# Mutating an antibody against yeast BEM2

The target was the GTPase-activating protein BEM2/IPL2 from Saccharomyces cerevisiae.

Target sequence: VPLEDVCERENTLIPTIVVKLLEEIELRGLDEVGLYRIPGSIGSINALKNAFDEEGATDNSFTLEDDRWFEVNAIAGCFKMYLRELPDSLFSHAMVNDFTDLAIKYKAHAMVNEEYKRMMNELLQKLPTCYYQTLKRIVFHLNKVHQHVVNNKMDASNLAIVFSMSFINQEDLANSMGSRLGAVQTILQDFIKNPNDYF

Starting antibody Fv: VH: EVQLVQSGAEVKKPGATVKISCKVSGYSFTSYWIHWVQQAPGKGLEWMGYIDPSDSYTNYNQKFKDKATITADKSTDTAYMELSSLRSEDTAVYFCARLPYSDWYDEFDYWGQGTLVTVSS VL: DIQMTQSPSSVSASVGDRVTITCRASQDISSYLAWYQQKPGKAPKLLIYDASTLQSGVPSRFSGSGSGTDFTLTISSLQPEDFATYYCQQYDSYTFGGGTKVEIK

Structure prediction before any mutation:
């Protein structure tokens, strides 16, 4: 289901599933060694996804305080699966080249950091509201994960690599020979390290 | 074109160590995890573990955690697996393989050609 | 842990026959399953991912079906080059089925 349709149906700026999954990870998962890198069980991930599809989309009392959801890596896996299954990535197919061209130009020393940040902020403001708010929530979440790197072993570079494929459609990935993927990683690493510069 | 090229066959005595290489080309080495799979003679495939080459983070199948050590060298785009204290039951073909994502929800889309390790007295 | 039970362990068939291989998971794995072909002395080759999606370059005589716990690989008209061992694999812990050896009569 497209991100905009979910937010419209729920009358929210961020999908309820995203908010609840990230809140639970922030509550009890930030020190999990290998968070977002070690898989949870597929059975637990599917059960959680189905619970959201049947119970959680319309019931504000739905909670992850349940023995069924004890496995932090399954909660993290459910979140990654949700992003991967979106019909359009968070940079959108329409804008992903604008984001990545800017980062490629910056990496080639064709602009100074102040100009890069200004132009990146302009691109972010062109995103639909639910894309922007969902991206913002994710970036601040990943910043919190990064702050716990001593315990969880997931720094901003690791997180940028792990999540980069969620920000580029498979069609664009297949066509890019890796240059666009590297640009996405650069953008995400900067967002994760410096979220207040952009959001 | 994506390629994973492994080092050649090895013959070792019990108690020895072997280090198998897997050199990649055609994609960004640090963006994809490298997995290792064992196939004993006449047997099926068994997953051994993986490495994230970006920082050398590893995860092992419990069965192999005391046998295998997986490493990566970003300067040569090469992953390695070292097998220690070799015994005859370690005789197998060892494969490296890649997922299409840095995610455990994926199939192995590219494989190395395999490296036969024979352990005999 | 999720156990993968693959059957039969071997099958003998003639060129042109329809061959069906099954794989059963001990738990619901949705559609998170792949099928591989392995010829003697070669690395496995991906045939089908996500239970039913045919990998690029794989002949259309191969098809996959199923979801949940029961999965099937079908070769609609067996060809001489299809002599191989076939493996299913679930994505959770990368557990492979025991394999099915397809022998051409």

The site combined a target loop carrying Arg37, Ile38 and Pro39 with helices where hydrophobic Met81 and Met165 lay among charged Lys80, Arg84 and Glu85. Antibody residues are marked VH or VL and numbered sequentially along each chain; unmarked residues are the target's. All structures and binding outcomes here were computed rather than measured.

## Round 1

VH Trp33 to Gln, in CDR-H1, was predicted to be neutral, leaving the starting design as the incumbent. Glutamine lost the ring's packing against Arg37, but VH Tyr101 picked up that arginine, perhaps compensating.

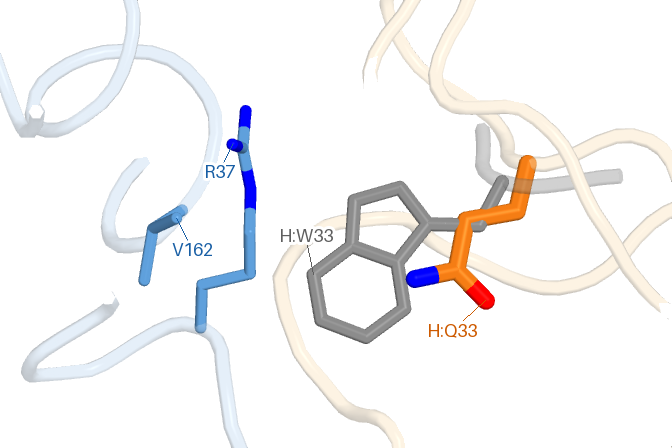
VH Trp33 to Gln, with the old side chain gray, the new one orange, and target Arg37 and Val162 blue. These views use one predicted model apiece and draw its polar contacts as dashes; the text counts only contacts that most of the models share.

## Round 2

VH Trp104 to Phe and VH Tyr105 to Trp were together disfavored by the calculation and dropped. The original CDR-H3 rings had covered Pro39, Ile42, Ile45, Gly77 and Met81. The mutant could not be placed reliably, leaving the cause unclear.

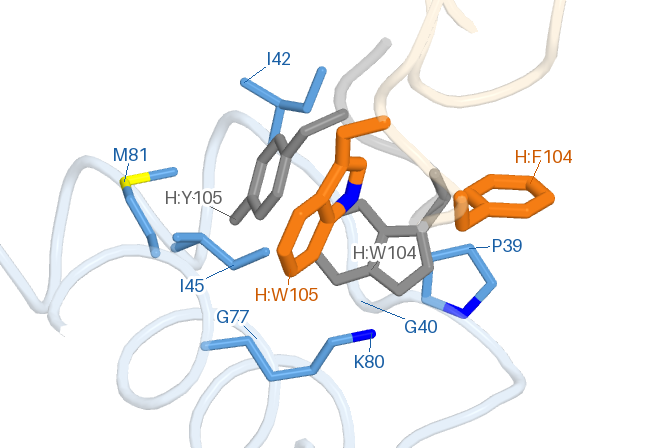
VH Trp104 to Phe and VH Tyr105 to Trp, with Pro39, Ile45 and Met81.

## Round 3

With VH Tyr50 to Trp, VH Tyr105 to Trp and VL Ser30 to Arg, predicted binding was far stronger, and this design became the incumbent.

VH Trp105 left Ile42 but spread across Ile45, Gly77, Lys80, Met81 and Arg84, its backbone hydrogen-bonding to Arg84. A broad indole suits such hydrophobic surfaces, including the carbon stems of basic residues. VL Arg30 hydrogen-bonded to Asn46, which serine had only grazed, and formed a salt bridge with Glu85. VH Trp50 exchanged a hydrogen bond to Arg37's backbone for packing. Any of these could have contributed.

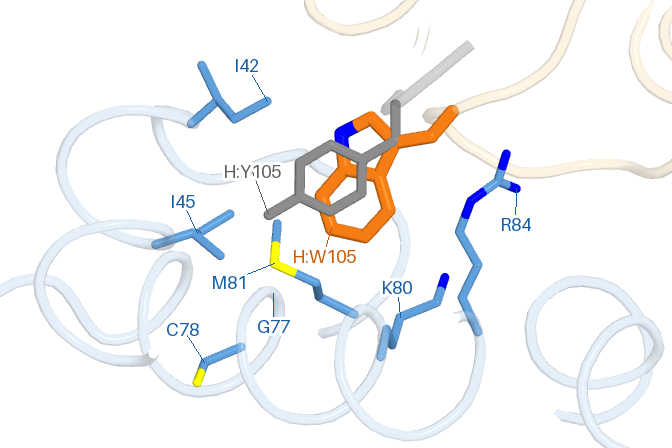
VH Tyr105 to Trp, with Ile45, Gly77, Lys80, Met81 and Arg84.

## Round 4

VH Asp55 to Leu, VH Trp105 to Glu and VL Arg30 to Glu left predicted binding about level, so the incumbent stayed. In a shifted pose, VH Leu55 traded a salt bridge with Arg37 for loop packing, and VL Glu30 faced the like-charged Glu85. VH Glu105 paired with Arg84, possibly offsetting the lost ring.

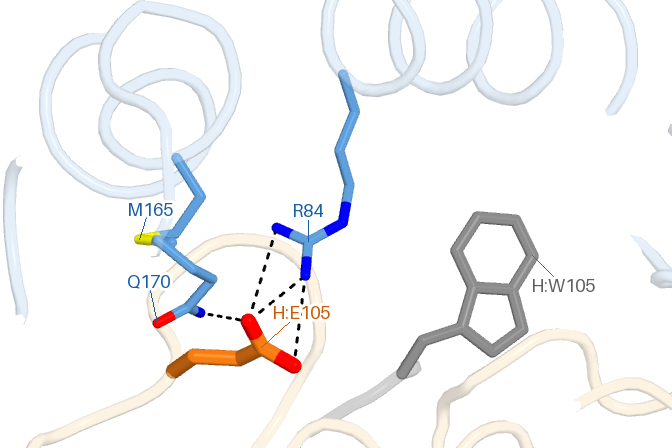
VH Trp105 to Glu, with Arg84, Met165 and Gln170, the old binder overlaid on the new pose.

## Round 5

VH Tyr32 to Ile, VH Ser102 to Tyr, VH Trp105 to Glu and VL Asp50 to Trp were predicted to impair binding severely and were discarded. No dependable pose emerged. Removing both the VH Trp105 packing and the salt bridge from VL Asp50 to Arg84 may have been too costly.

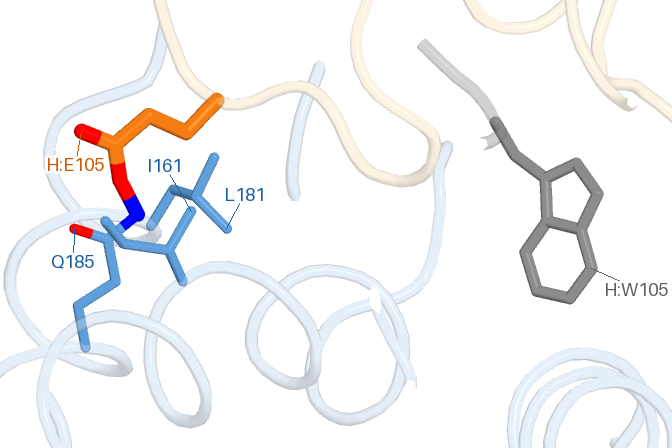
VH Trp105 to Glu, with Ile161, Leu181 and Gln185, the old binder overlaid on the new pose.

## Round 6

VH Asn59 to Tyr, VH Trp104 to Phe, VH Asp106 to Ser and VL Ser31 to Asn were slightly favored by the calculation and carried forward.

VH Tyr59 settled against Ile38 and Pro39, where asparagine had made no lasting contact. The smaller VH Phe104 still covered that loop but lost a hydrogen bond to it. VH Ser106 gave up a salt bridge with Arg84, which VL Asn31 merely brushed. The added packing may have narrowly outweighed these losses.

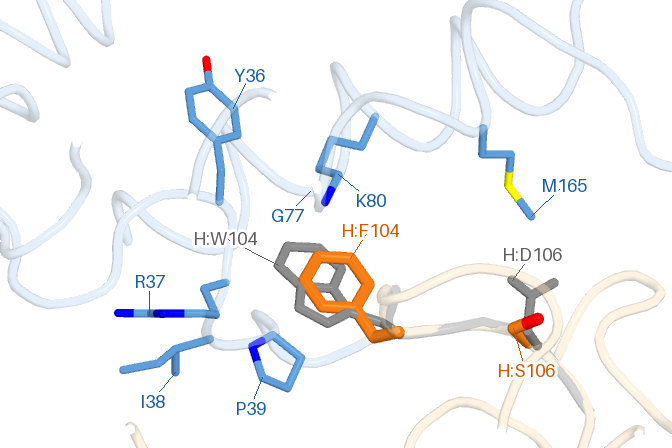
VH Trp104 to Phe and VH Asp106 to Ser, with Arg37, Pro39, Lys80 and Met165.

## Round 7

After VH Tyr59 to Asn, VH Phe104 to Trp and VH Trp105 to Phe, predicted binding was far weaker, and the incumbent stood. VH Trp104 moved from the loop onto the Met81 helix, VH Phe105 retained only Arg84, and VH Asn59 scarcely reached Ile38. Uncovering the loop probably contributed.

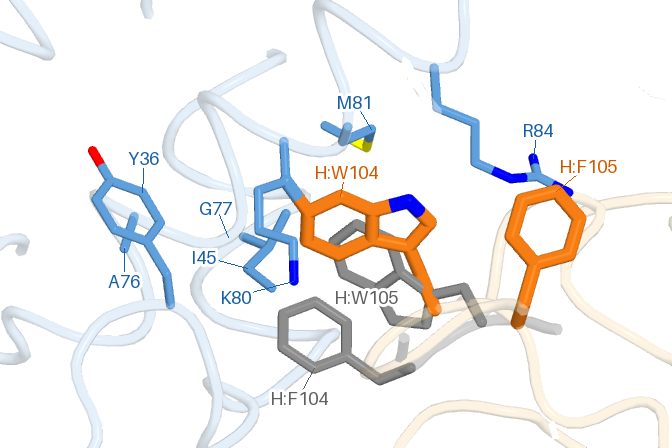
VH Trp105 to Phe and VH Phe104 to Trp, with Gly77, Lys80, Met81 and Arg84.

## Round 8

VH Ser54 to Tyr, VH Asp103 to Glu, VH Trp105 to Gln and VL Asp28 to His were computed to be highly unfavorable and set aside. VH Glu103 lost the salt bridge to Lys80, and VH Gln105 touched Pro39 instead of the helices. New contacts from VH Tyr54 around Asp155 apparently could not compensate. VL His28 preserved a backbone hydrogen bond to Asn46.

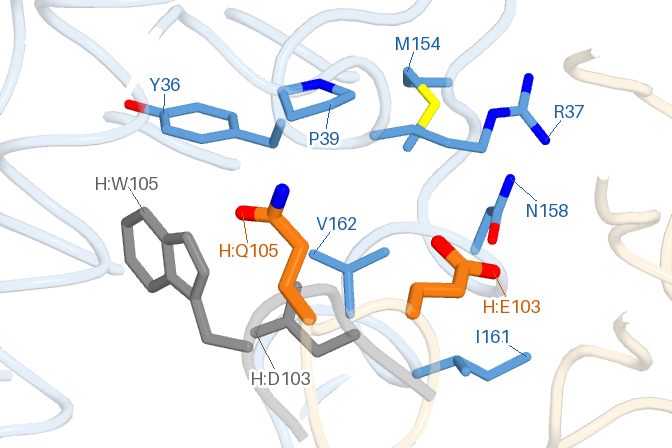
VH Trp105 to Gln and VH Asp103 to Glu, with Pro39, Ile161 and Val162.

## Round 9

VH Tyr59 to Asn, VL Arg24 to Gln and VL Tyr32 to Trp were predicted to be strongly deleterious and were rejected. VL Arg24 had made no stable contact, whereas VL Tyr32 had rested on Ile42, Met81 and Arg84 and hydrogen-bonded to Glu85. Losing its hydroxyl and the VH Tyr59 ring may have mattered, but the mutant's pose was too uncertain to tell.

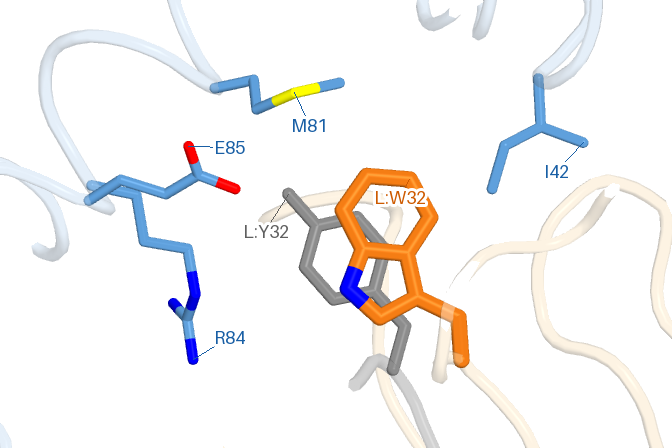
VL Tyr32 to Trp, with Ile42, Met81, Arg84 and Glu85.

## Round 10

Combining VH Tyr32 to Thr, VL Asp50 to His and VL Asp92 to Val was predicted to impair binding, so the incumbent remained. VH Thr32 lost touch with Leu181, and VL His50 swapped the Arg84 salt bridge for a hydrogen bond to Gln170. Either seemed a likelier cause than VL Val92, which still met Ile42.

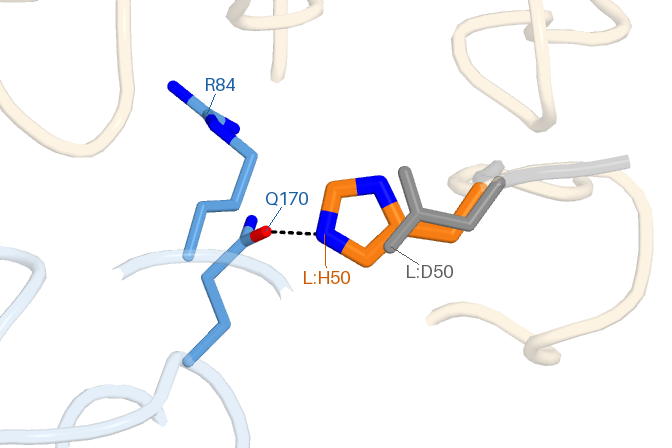
VL Asp50 to His, with Arg84 and Gln170.

## Round 11

VH Ser106 to Asn, VH Glu107 to Tyr, VL Thr53 to Asn and VL Ser93 to Lys were computed to be favorable, giving a new incumbent. VH Tyr107 hydrogen-bonded to Gln170 as glutamate had, and the other new residues made no persistent contact. The contacts did not explain this gain.

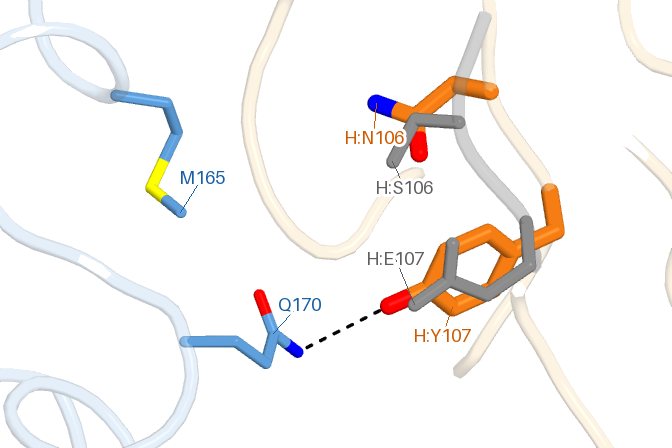
VH Glu107 to Tyr and VH Ser106 to Asn, with Met165 and Gln170.

## Round 12

VH Tyr101 to Met, in CDR-H3, was predicted to improve binding slightly and was kept. Tyrosine had touched Met165 and hydrogen-bonded to Arg84. Methionine surrendered that bond but nestled among Ser164, Met165, Gln170, Leu173 and Leu181, suggesting that a flexible nonpolar chain fitted this largely hydrophobic patch better.

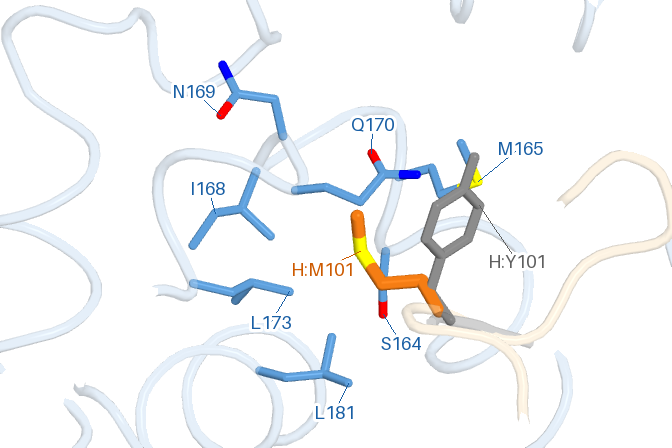
VH Tyr101 to Met, with Met165, Gln170, Leu173 and Leu181.

## Round 13

VH Tyr57 to Phe, in CDR-H2, was predicted to be neutral and was not adopted. Both rings lay against Arg37 and Ile38, so the hydroxyl appeared dispensable.

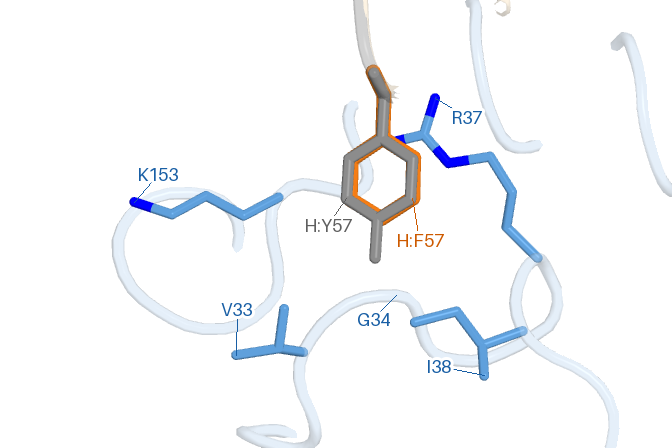
VH Tyr57 to Phe, with Arg37 and Ile38.

## Round 14

With VH Pro100 to Ser and VL Arg30 to Lys, predicted binding was weaker, and neither was kept. VL Lys30 held the Glu85 salt bridge but lost the Asn46 hydrogen bond that arginine also supplied. VH Ser100 hydrogen-bonded to Gln170 instead of packing there, and removing proline may have loosened CDR-H3. Their effects could not be separated.

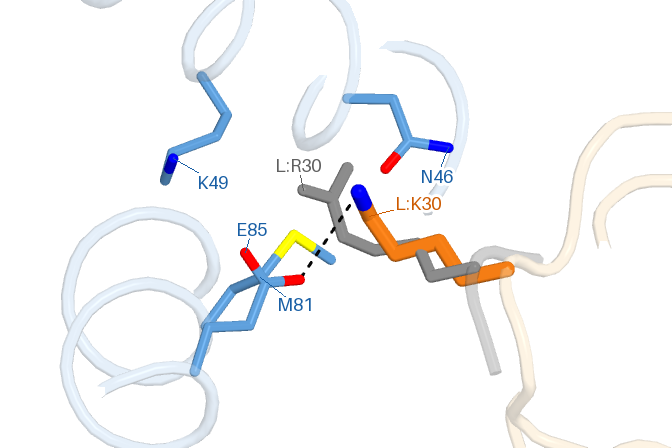
VL Arg30 to Lys, with Asn46, Lys49, Met81 and Glu85.

## The final design

The round 12 design was the overall best, with a confidently modelled interface and far stronger predicted binding than the start.

Final sequence: VH: EVQLVQSGAEVKKPGATVKISCKVSGYSFTSYWIHWVQQAPGKGLEWMGWIDPSDSYTYYNQKFKDKATITADKSTDTAYMELSSLRSEDTAVYFCARLPMSDFWNYFDYWGQGTLVTVSS VL: DIQMTQSPSSVSASVGDRVTITCRASQDIRNYLAWYQQKPGKAPKLLIYDASNLQSGVPSRFSGSGSGTDFTLTISSLQPEDFATYYCQQYDKYTFGGGTKVEIK

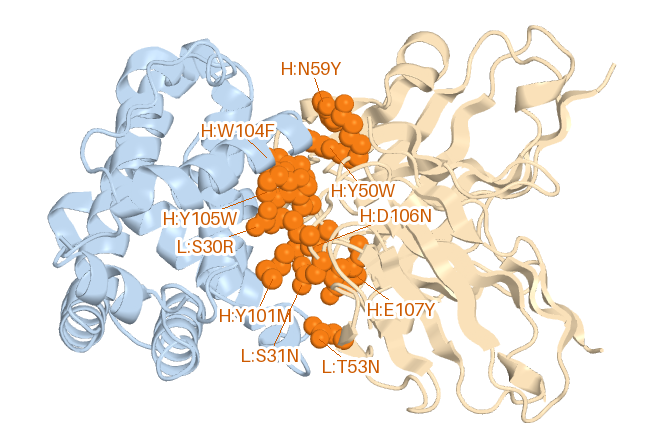
The final complex, with the target pale blue, the binder pale orange, and side chains that differ from the start as orange spheres.

## What BEM2 wants from a binder

The predictions favored a hydrophobic CDR-H3: VH Trp105 across the Met81 helix, VH Phe104 on the Arg37 loop, and flexible VH Met101 near Met165. Only the methionine's small gain was isolated. Context mattered, since the same two rings were disfavored in the starting design.

Around that core, the favored designs covered the loop with aromatic VH Trp50 and VH Tyr59 and matched the target's charges. VH Asp52 and VH Asp55 met Arg37, VH Asp103 met Lys80, VL Asp50 met Arg84, and VL Arg30 met Glu85.

The predictions argued against combinations that removed VH Tyr59, VH Asp103, VL Asp50 or either chain's Tyr32. Shrinking VH Trp105 was also risky: it was tolerated only once, with glutamate in a shifted pose.